The target was a thioesterase domain-containing protein from Halioxenophilus aromaticivorans.

Target sequence: MVVGVVEDWFSEALNWSFQEMHLEHKLGVPTVSIECQFQSACRIGDTIDFSLTLAHLGNSSCTVHIVAQCQDRPVFDTKNILVLTELSAEALVSRPFPESYREKMKPYLEG

Starting nanobody, numbered sequentially along the chain: QVKLQESGGGLVQPGESLTLSCAVSVRLPGIIGRGWYRQAPGKQREMVASIIGRDIIEYLDSVKGRFTVSRDNTKNTVKLQMNSLKPEDTAIYYCNALRMKIYGTEDYWGQGTQVTVSS

The predicted pose of the binder on its target:
């Protein structure tokens, strides 16, 4: 499940939990697009390995690229577009990533 | 799964230049860092130059201004231009790739190429 991977990344890598984002900043980061390719299945007992990078980093959006592998076999490859948005608006109102968090995101940006 | 192949090492005189090149023979998702480490006899391996993400570049202080790291994404290679070489640059140079995982990182290493600067 890639939603949990993205949530963990925000908390662990960016030090910006969804709870903090929601309650203190009044922001959310909904997924607005998903592209996924399933390539193979894991066997019972296999360990799933996840990599996470950014395929794109925009002003208010990013594309998270998550690849799952079992041992050395690819399992799935996904690209999720996330948009940082205001929780108070009824329509999607995007907000730029704060600079401090943007700096933490840059090392993940694919060259 | 992942192969890093160095080339360009050799024996040179002080003040001369060398270009090291490293090719990744298999594309690996999640690579966020590429660079060069070196290890002299009796010493610990140390970072020489690295590219992190799209454009974050770091150098060991003692090589700044003399060494330049670059990459070619179309050929999936990373290069180290080494100018004004000194005897203390003598070491085995290792290509490195850093893969970002959710819970940590993985390093991938080449076999190393010897650079010797005569004293």
């Amino acid at each position: 499940m890639v939603v949990g991977v993205v949530e963990d990344w925000f908390s662990e890598a960016l030090n910006w939990s969804f709870q903090e984002m929601h309650l203190e900043h009044k922001l959310g980061v909904p997924t607005v697009s998903i592209e996924c390719q399933f390539q193979s299945a894991c066997r019972i007992g296999d360990t799933i390995d996840f990599s996470l990078t950014l395929a794109h980093l925009g002003n208010s959006s990013c594309t998270v690229h998550i690849v799952a592998q079992c041992q050395d076999r690819p399992v799935f490859d996904t690209k999720n577009i996330l948009v940082l948005t205001e929780l108070s608006a009824e329509a999607l109102v995007s907000r730029p990533f704060p600079e401090s968090y943007r700096e933490k995101m840059k090392p993940y940006l694919e060259g | 799964q992942v192969k890093l192949q160095e080339s360009g090492g050799g024996l040179v005189q002080p003040g001369e230049s060398l270009t090291l090149s490293c090719a990744v023979s298999v594309r690996l998702p999640g690579i966020i860092g590429r660079g060069w480490y070196r290890q002299a006899p009796g010493k610990q391996r140390e970072m020489v130059a690295s590219i992190i993400g799209r454009d974050i570049i770091e150098y060991l202080d003692s090589v700044k201004g003399r060494f330049t790291v670059s990459r070619d994404n179309t050929k999936n290679t990373v290069k180290l231009q080494m100018n004004s070489l000194k005897p203390e640059d003598t070491a085995i140079y290792y290509c490195n790739a850093l893969r970002m995982k959710i819970y940590g990182t993985e390093d991938y290493w080449g076999q190393g190429t010897q650079v010797t600067v005569s004293s």

All structures and outcomes here were computed, and none was confirmed by experiment.

The first variant had phenylalanine in place of Ile56, in the binder's CDR2. The starting nanobody could not be placed reliably on the target, so Ile56 had no assignable contacts. The mutation was predicted to hinder binding. The complex remained uncertain, leaving no structural explanation, and the starting design stayed as the parent sequence.

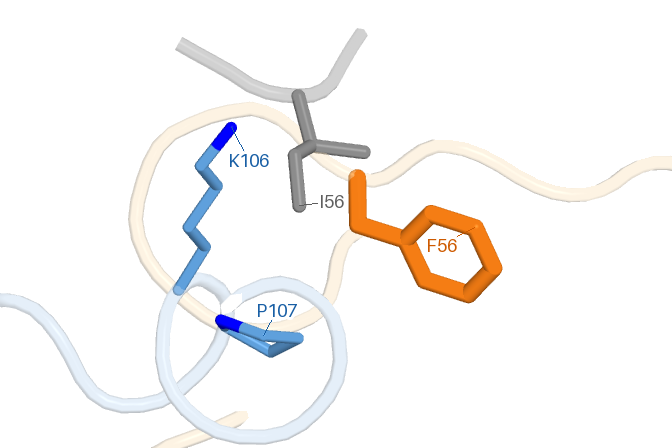
Phenylalanine in place of Ile56 near target Lys106 and Pro107, with the old side chain gray, the new one orange and target residues blue. Dashes in these pictures mark polar contacts in a single prediction; the text counts only contacts that most of the models share.

Next came tryptophan in place of Met100, a CDR3 residue likewise without defined partners. The computed outcome was positive for binding. The nanobody now took up a definite position, with Trp100 against target Trp9, Ser51, Leu52 and Tyr108. The broad indole probably anchored the loop on this largely hydrophobic patch, where helices meet a strand. This variant became the parent sequence.

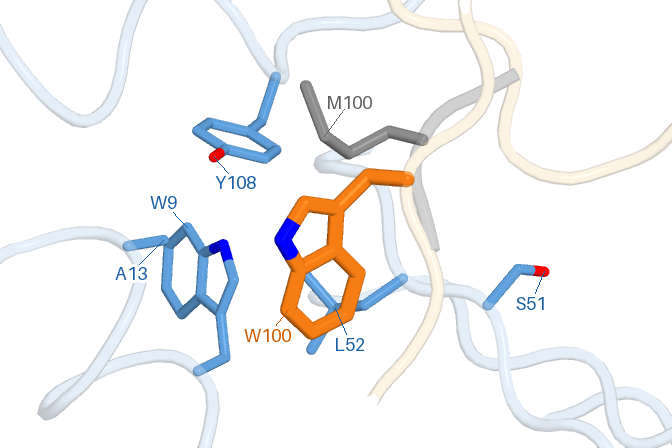
Tryptophan in place of Met100, with target Trp9, Ala13, Ser51, Leu52 and Tyr108.

Threonine was tried in place of Arg54 in CDR2. The arginine lay against target Leu109 and Gly111, shared a main-chain hydrogen bond with Leu109 and also bonded to the Glu110 backbone. Binding was expected to fall sharply relative to the parent sequence. No dependable placement survived, perhaps because a short, β-branched side chain both gave up packing and disturbed the backbone pairing.

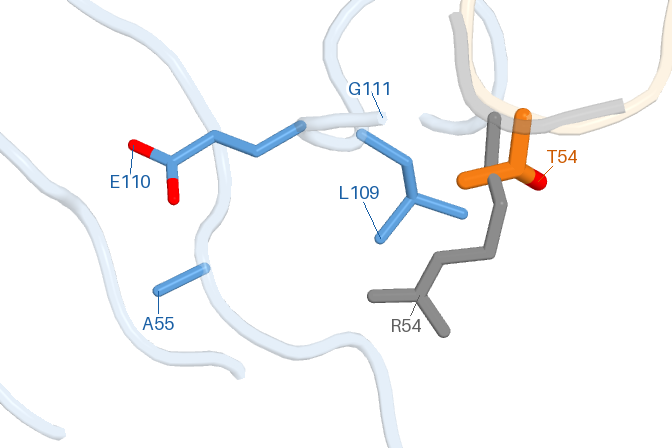
Threonine in place of Arg54, with target Ala55, Leu109, Glu110 and Gly111.

In CDR3, lysine went in place of Arg99, which formed a salt bridge with target Asp49 and a hydrogen bond to Gln69. Predicted affinity weakened greatly, and the binding mode became uncertain. Since lysine kept the charge, the site seemed to need arginine's reach and its forked guanidinium, which can serve both partners at once.

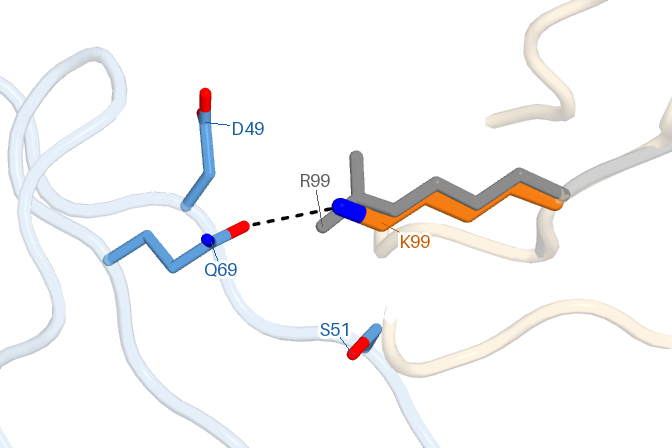
Lysine in place of Arg99, with target Asp49, Ser51 and Gln69.

A double variant put threonine in place of Ile56 and arginine in place of Lys101. Ile56 rested on target Lys106 and Pro107, while Lys101, in CDR3, only grazed Asp49, Phe50 and Ser51. The pair was predicted to hinder binding severely. The nanobody no longer had a reliable position, and the blame could not be divided between the mutations.

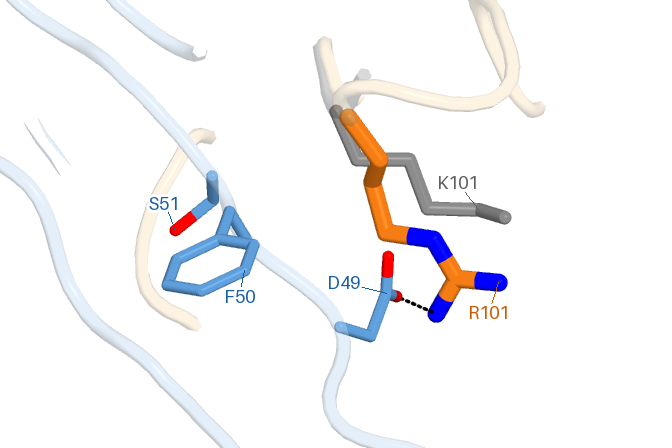
Arginine in place of Lys101, with target Asp49, Phe50 and Ser51.

Leucine was then put in place of Ile102, a CDR3 residue that touched target Val5, Asp8 and Phe50 and paired its backbone with that of Phe50. Against the parent sequence, the computed effect on binding was favorable. Leu102 kept the hydrogen bond and the packing on Asp8 and Phe50, though not Val5. No added contact explained the gain, but moving the branch away from the backbone may have eased the fit. Leu102 was carried forward.

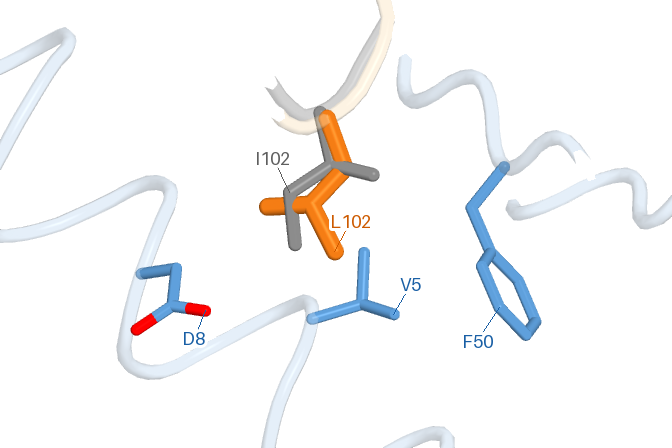
Leucine in place of Ile102, with target Val5, Asp8 and Phe50.

In CDR1, tyrosine went in place of Pro29, which sat on the target strand bearing Val67 and Gln69. Binding was expected to increase. Tyr29 kept both contacts and reached Pro74 as well, so the aromatic ring probably covered more of the sheet than proline could. The mutation joined the parent sequence.

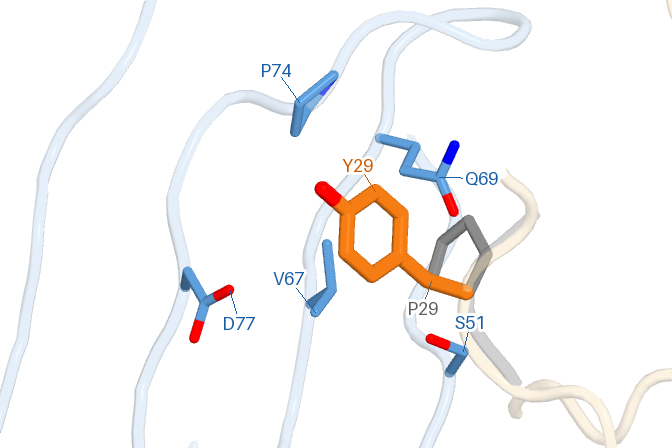
Tyrosine in place of Pro29, with target Ser51, Val67, Gln69, Pro74 and Asp77.

Another CDR1 variant had leucine in place of Ile32, which leaned on target Tyr108. Modelled affinity weakened markedly. Leu32 still touched Tyr108, and binder Lys101 even gained a salt bridge to target Asp49, so the contacts did not account for the loss. Isoleucine's particular shape may have mattered, and it was retained.

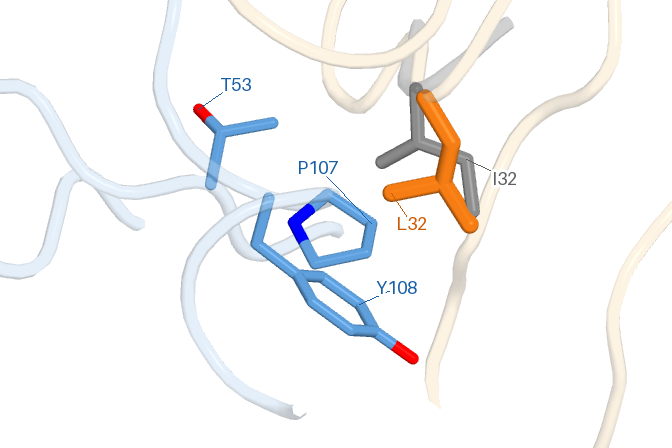
Leucine in place of Ile32, with target Thr53, Pro107 and Tyr108.

Lysine was tried in place of Arg54, which engaged the target's tail from Leu109 to Gly111. The mutation was predicted to be about neutral for binding. Lys54 kept the main-chain bond to Leu109 and the packing on Leu109 and Gly111, losing only the bond to the Glu110 backbone. That bond therefore looked dispensable, although the parent sequence kept arginine.

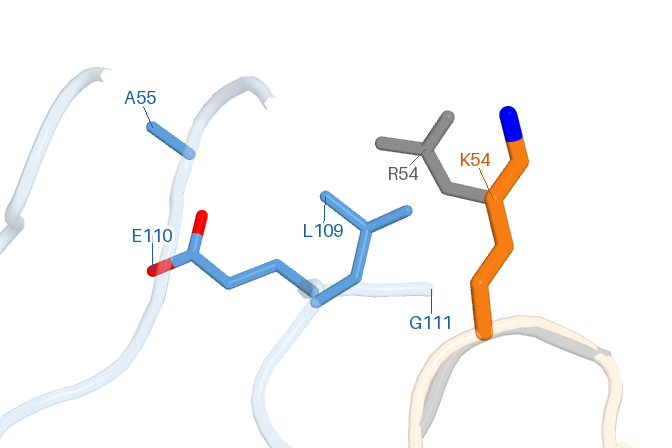
Lysine in place of Arg54, with target Ala55, Leu109, Glu110 and Gly111.

The next variant combined serine in place of Arg54, on that same tail, with histidine in place of Trp100, which contacted target Trp9, Ser51, Leu52 and Tyr108. The computed outcome was negative for binding. Ser54 held on to Leu109 but lost Glu110 and Gly111. His100 kept Leu52 and Tyr108 and bonded to the Leu52 backbone, but gave up Trp9 and Ser51, while binder Leu102 regained target Val5. Both smaller side chains probably buried less surface, though neither was tested alone.

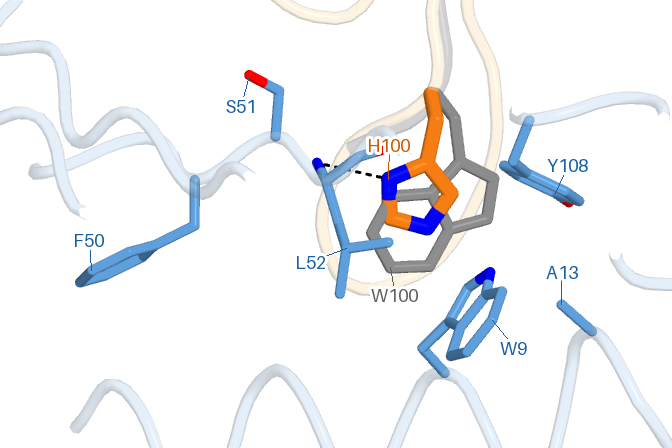
Histidine in place of Trp100, with target Trp9, Ser51, Leu52 and Tyr108 among its neighbors.

Aspartate in place of Ile56 came together with arginine in place of Tyr103. The isoleucine contacted target Lys106 and Pro107, and the CDR3 tyrosine just brushed Asp8. Binding was expected to decrease. Asp56 found no lasting partner, and Arg103 only skimmed target Glu12. Binder Glu106 no longer lay near the like-charged target Asp49, but any relief was apparently outweighed, possibly by the lost packing at position 56.

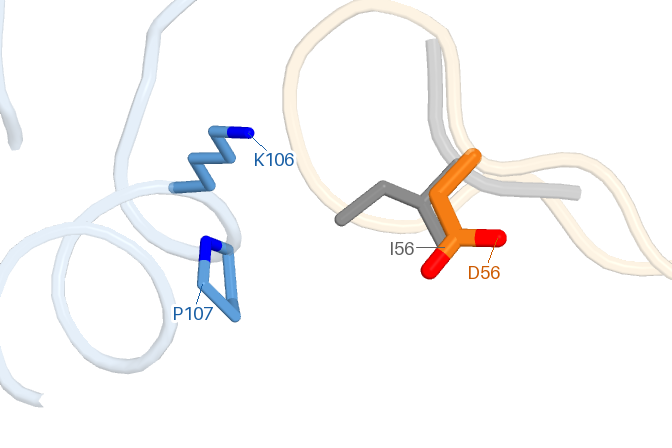
Aspartate in place of Ile56, with target Lys106 and Pro107.

Then arginine went in place of Gly33 in CDR1, and leucine in place of Ile57 in CDR2. Neither original residue touched the target consistently. Predicted affinity improved. The new side chains made no steady contact either, while binder Ile56 lost target Pro107 and binder Asn73 lost a hydrogen bond to the Gly111 backbone. The contacts thus left the gain unexplained, though an effect on loop conformation was conceivable. Both mutations entered the parent sequence.

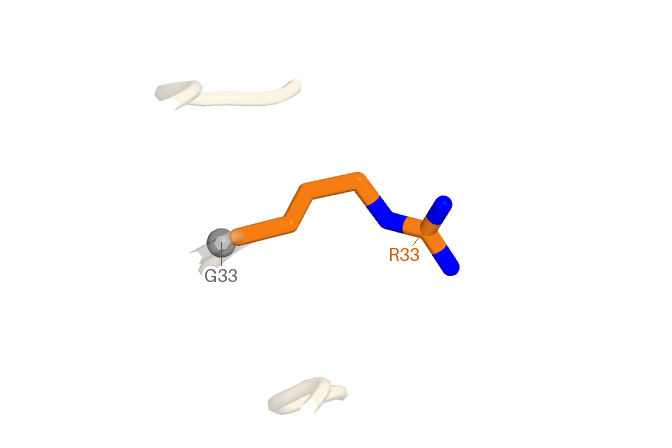
Arginine in place of Gly33, with no target residue near enough to be drawn.

On this background, lysine was again put in place of Arg54, which now lay along target Leu109, Glu110 and Gly111 and still paired with the Leu109 backbone. The mutation made little difference to predicted binding. Lysine reproduced all those contacts, again suggesting that either long, basic side chain suited the tail. Arg54 stayed.

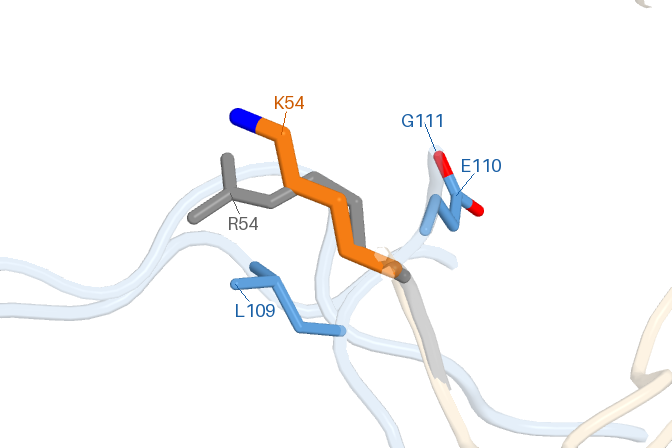
Lysine in place of Arg54, with target Leu109, Glu110 and Gly111.

Glycine was tried in place of Lys101, which by now rested against target Asp49. The computed effect on binding was strongly negative, and the nanobody could no longer be placed with confidence. Besides removing a positive side chain beside an acid, glycine may have loosened the backbone that positioned Trp100 and Leu102.

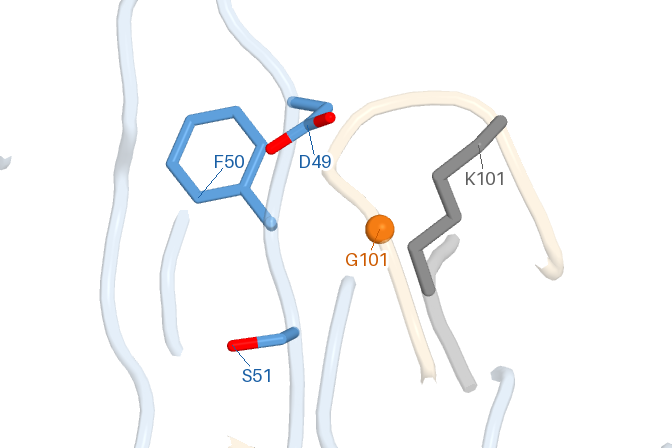
Glycine in place of Lys101, laid onto the parent sequence's pose, with target Asp49, Phe50 and Ser51.

Another variant carried tyrosine in place of Ile32 and phenylalanine in place of Trp100. Both original residues touched target Tyr108, and Trp100 also met Val5, Trp9, Ser51 and Leu52. Binding was expected to drop far below that of the parent sequence. No trustworthy complex emerged. Tyrosine may have crowded Tyr108, or phenylalanine underfilled the tryptophan's site, but the two effects could not be separated.

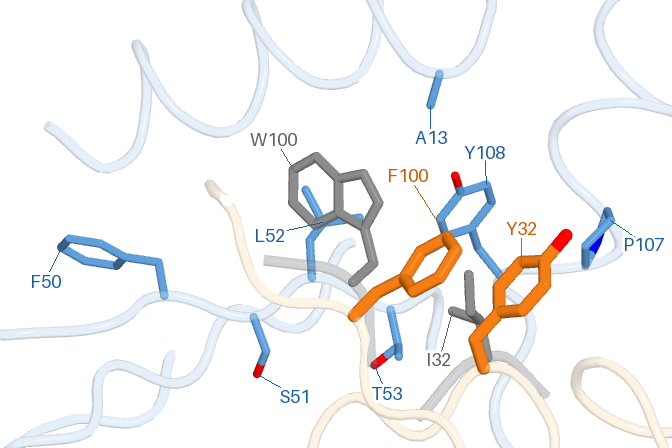
Tyrosine in place of Ile32 and phenylalanine in place of Trp100, with target residues including Ser51, Leu52, Pro107 and Tyr108.

In CDR2, alanine went in place of Gly53, whose main chain was hydrogen-bonded to that of target Pro107. Modelled affinity weakened substantially. Ala53 touched Pro107 and Leu109, but the hydrogen bond disappeared, as did the packing of binder Arg54 on Leu109. Even a methyl group seemed enough to wedge the two backbones apart.

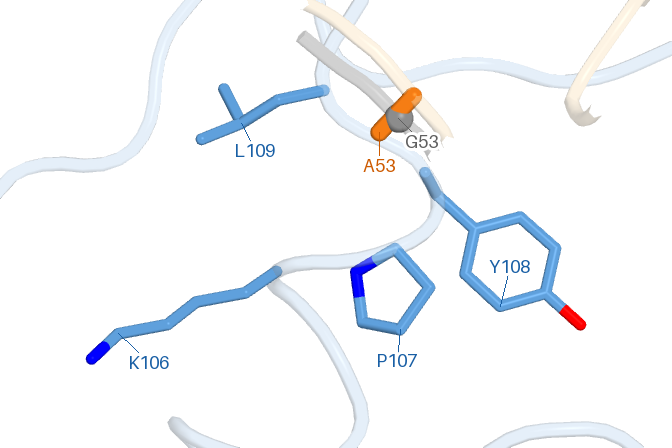
Alanine in place of Gly53, with target Lys106, Pro107, Tyr108 and Leu109.

Asparagine in place of Tyr29 was paired with phenylalanine in place of Ile56. Tyr29 covered target His65, Val67, Gln69 and Pro74, and Ile56 touched Lys106. The combination was predicted to hinder binding greatly. Asn29 reached only Val67 and Phe56 had no stable contact, although binder Lys101 gained a salt bridge to target Asp49. Lost packing at either or both sites was the likely cause.

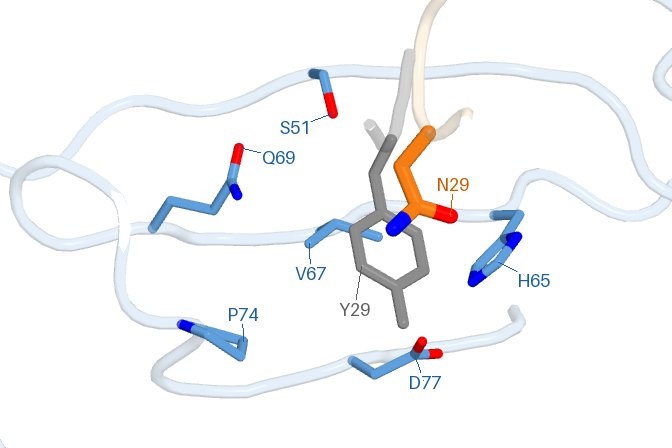
Asparagine in place of Tyr29, with target residues including His65, Val67, Gln69 and Pro74.

Within CDR2, proline went in place of Ile52 and lysine in place of Ile56. These isoleucines lay against target Pro107 and Lys106, respectively. The computed outcome was heavily negative for binding. Neither replacement stayed in touch with the target. Proline may have distorted the loop, and lysine may have been repelled by Lys106, but their shares were unresolved.

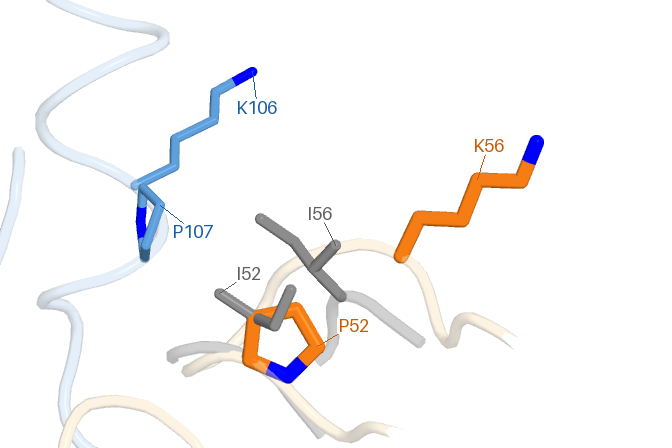
Proline in place of Ile52 and lysine in place of Ile56, with target Lys106 and Pro107.

The best design overall had tyrosine in place of Pro29, arginine in place of Gly33, leucine in place of Ile57, tryptophan in place of Met100 and leucine in place of Ile102. Its interface was confidently modelled, and its predicted binding was far better than that of the starting nanobody.

Final sequence: QVKLQESGGGLVQPGESLTLSCAVSVRLYGIIRRGWYRQAPGKQREMVASIIGRDILEYLDSVKGRFTVSRDNTKNTVKLQMNSLKPEDTAIYYCNALRWKLYGTEDYWGQGTQVTVSS

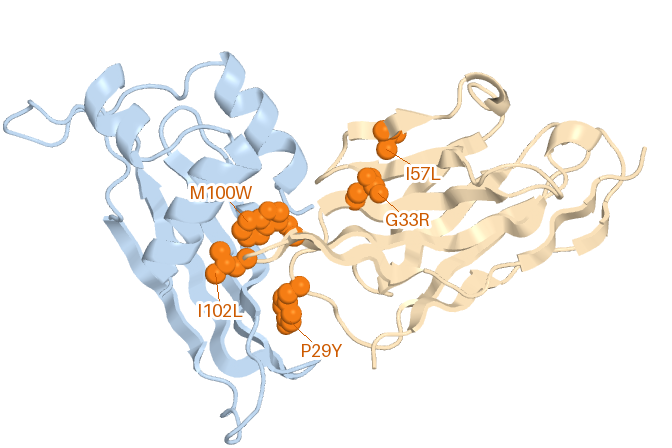
The whole final complex, with the target pale blue, the binder pale orange and side chains that differ from the start as orange spheres.

Against this target, the predictions favored a CDR3 with Arg99 spanning target Asp49 and Gln69, Trp100 on the patch around Trp9, Leu52 and Tyr108, Lys101 beside Asp49, and Leu102 paired with the Phe50 backbone. In CDR1 they favored an aromatic Tyr29 over target Val67 and Pro74, and Ile32 against Tyr108. In CDR2 they favored aliphatic Ile52 and Ile56 on target Pro107 and Lys106, Gly53 for a close backbone approach, and arginine or lysine at position 54 along the target's tail. Binder Arg33 and Leu57 were supported only as a pair, without steady target contact.

The predictions argued against adding a side chain at binder position 53, removing the one at 101 or putting threonine at 54. From combined mutations, they also disfavored shrinking the aromatics at 29 and 100 and placing polar or charged residues at 56. Even conservative swaps at Ile32 and Arg99 were computed to be very costly, and an extra salt bridge to target Asp49 rescued neither variant that gained it.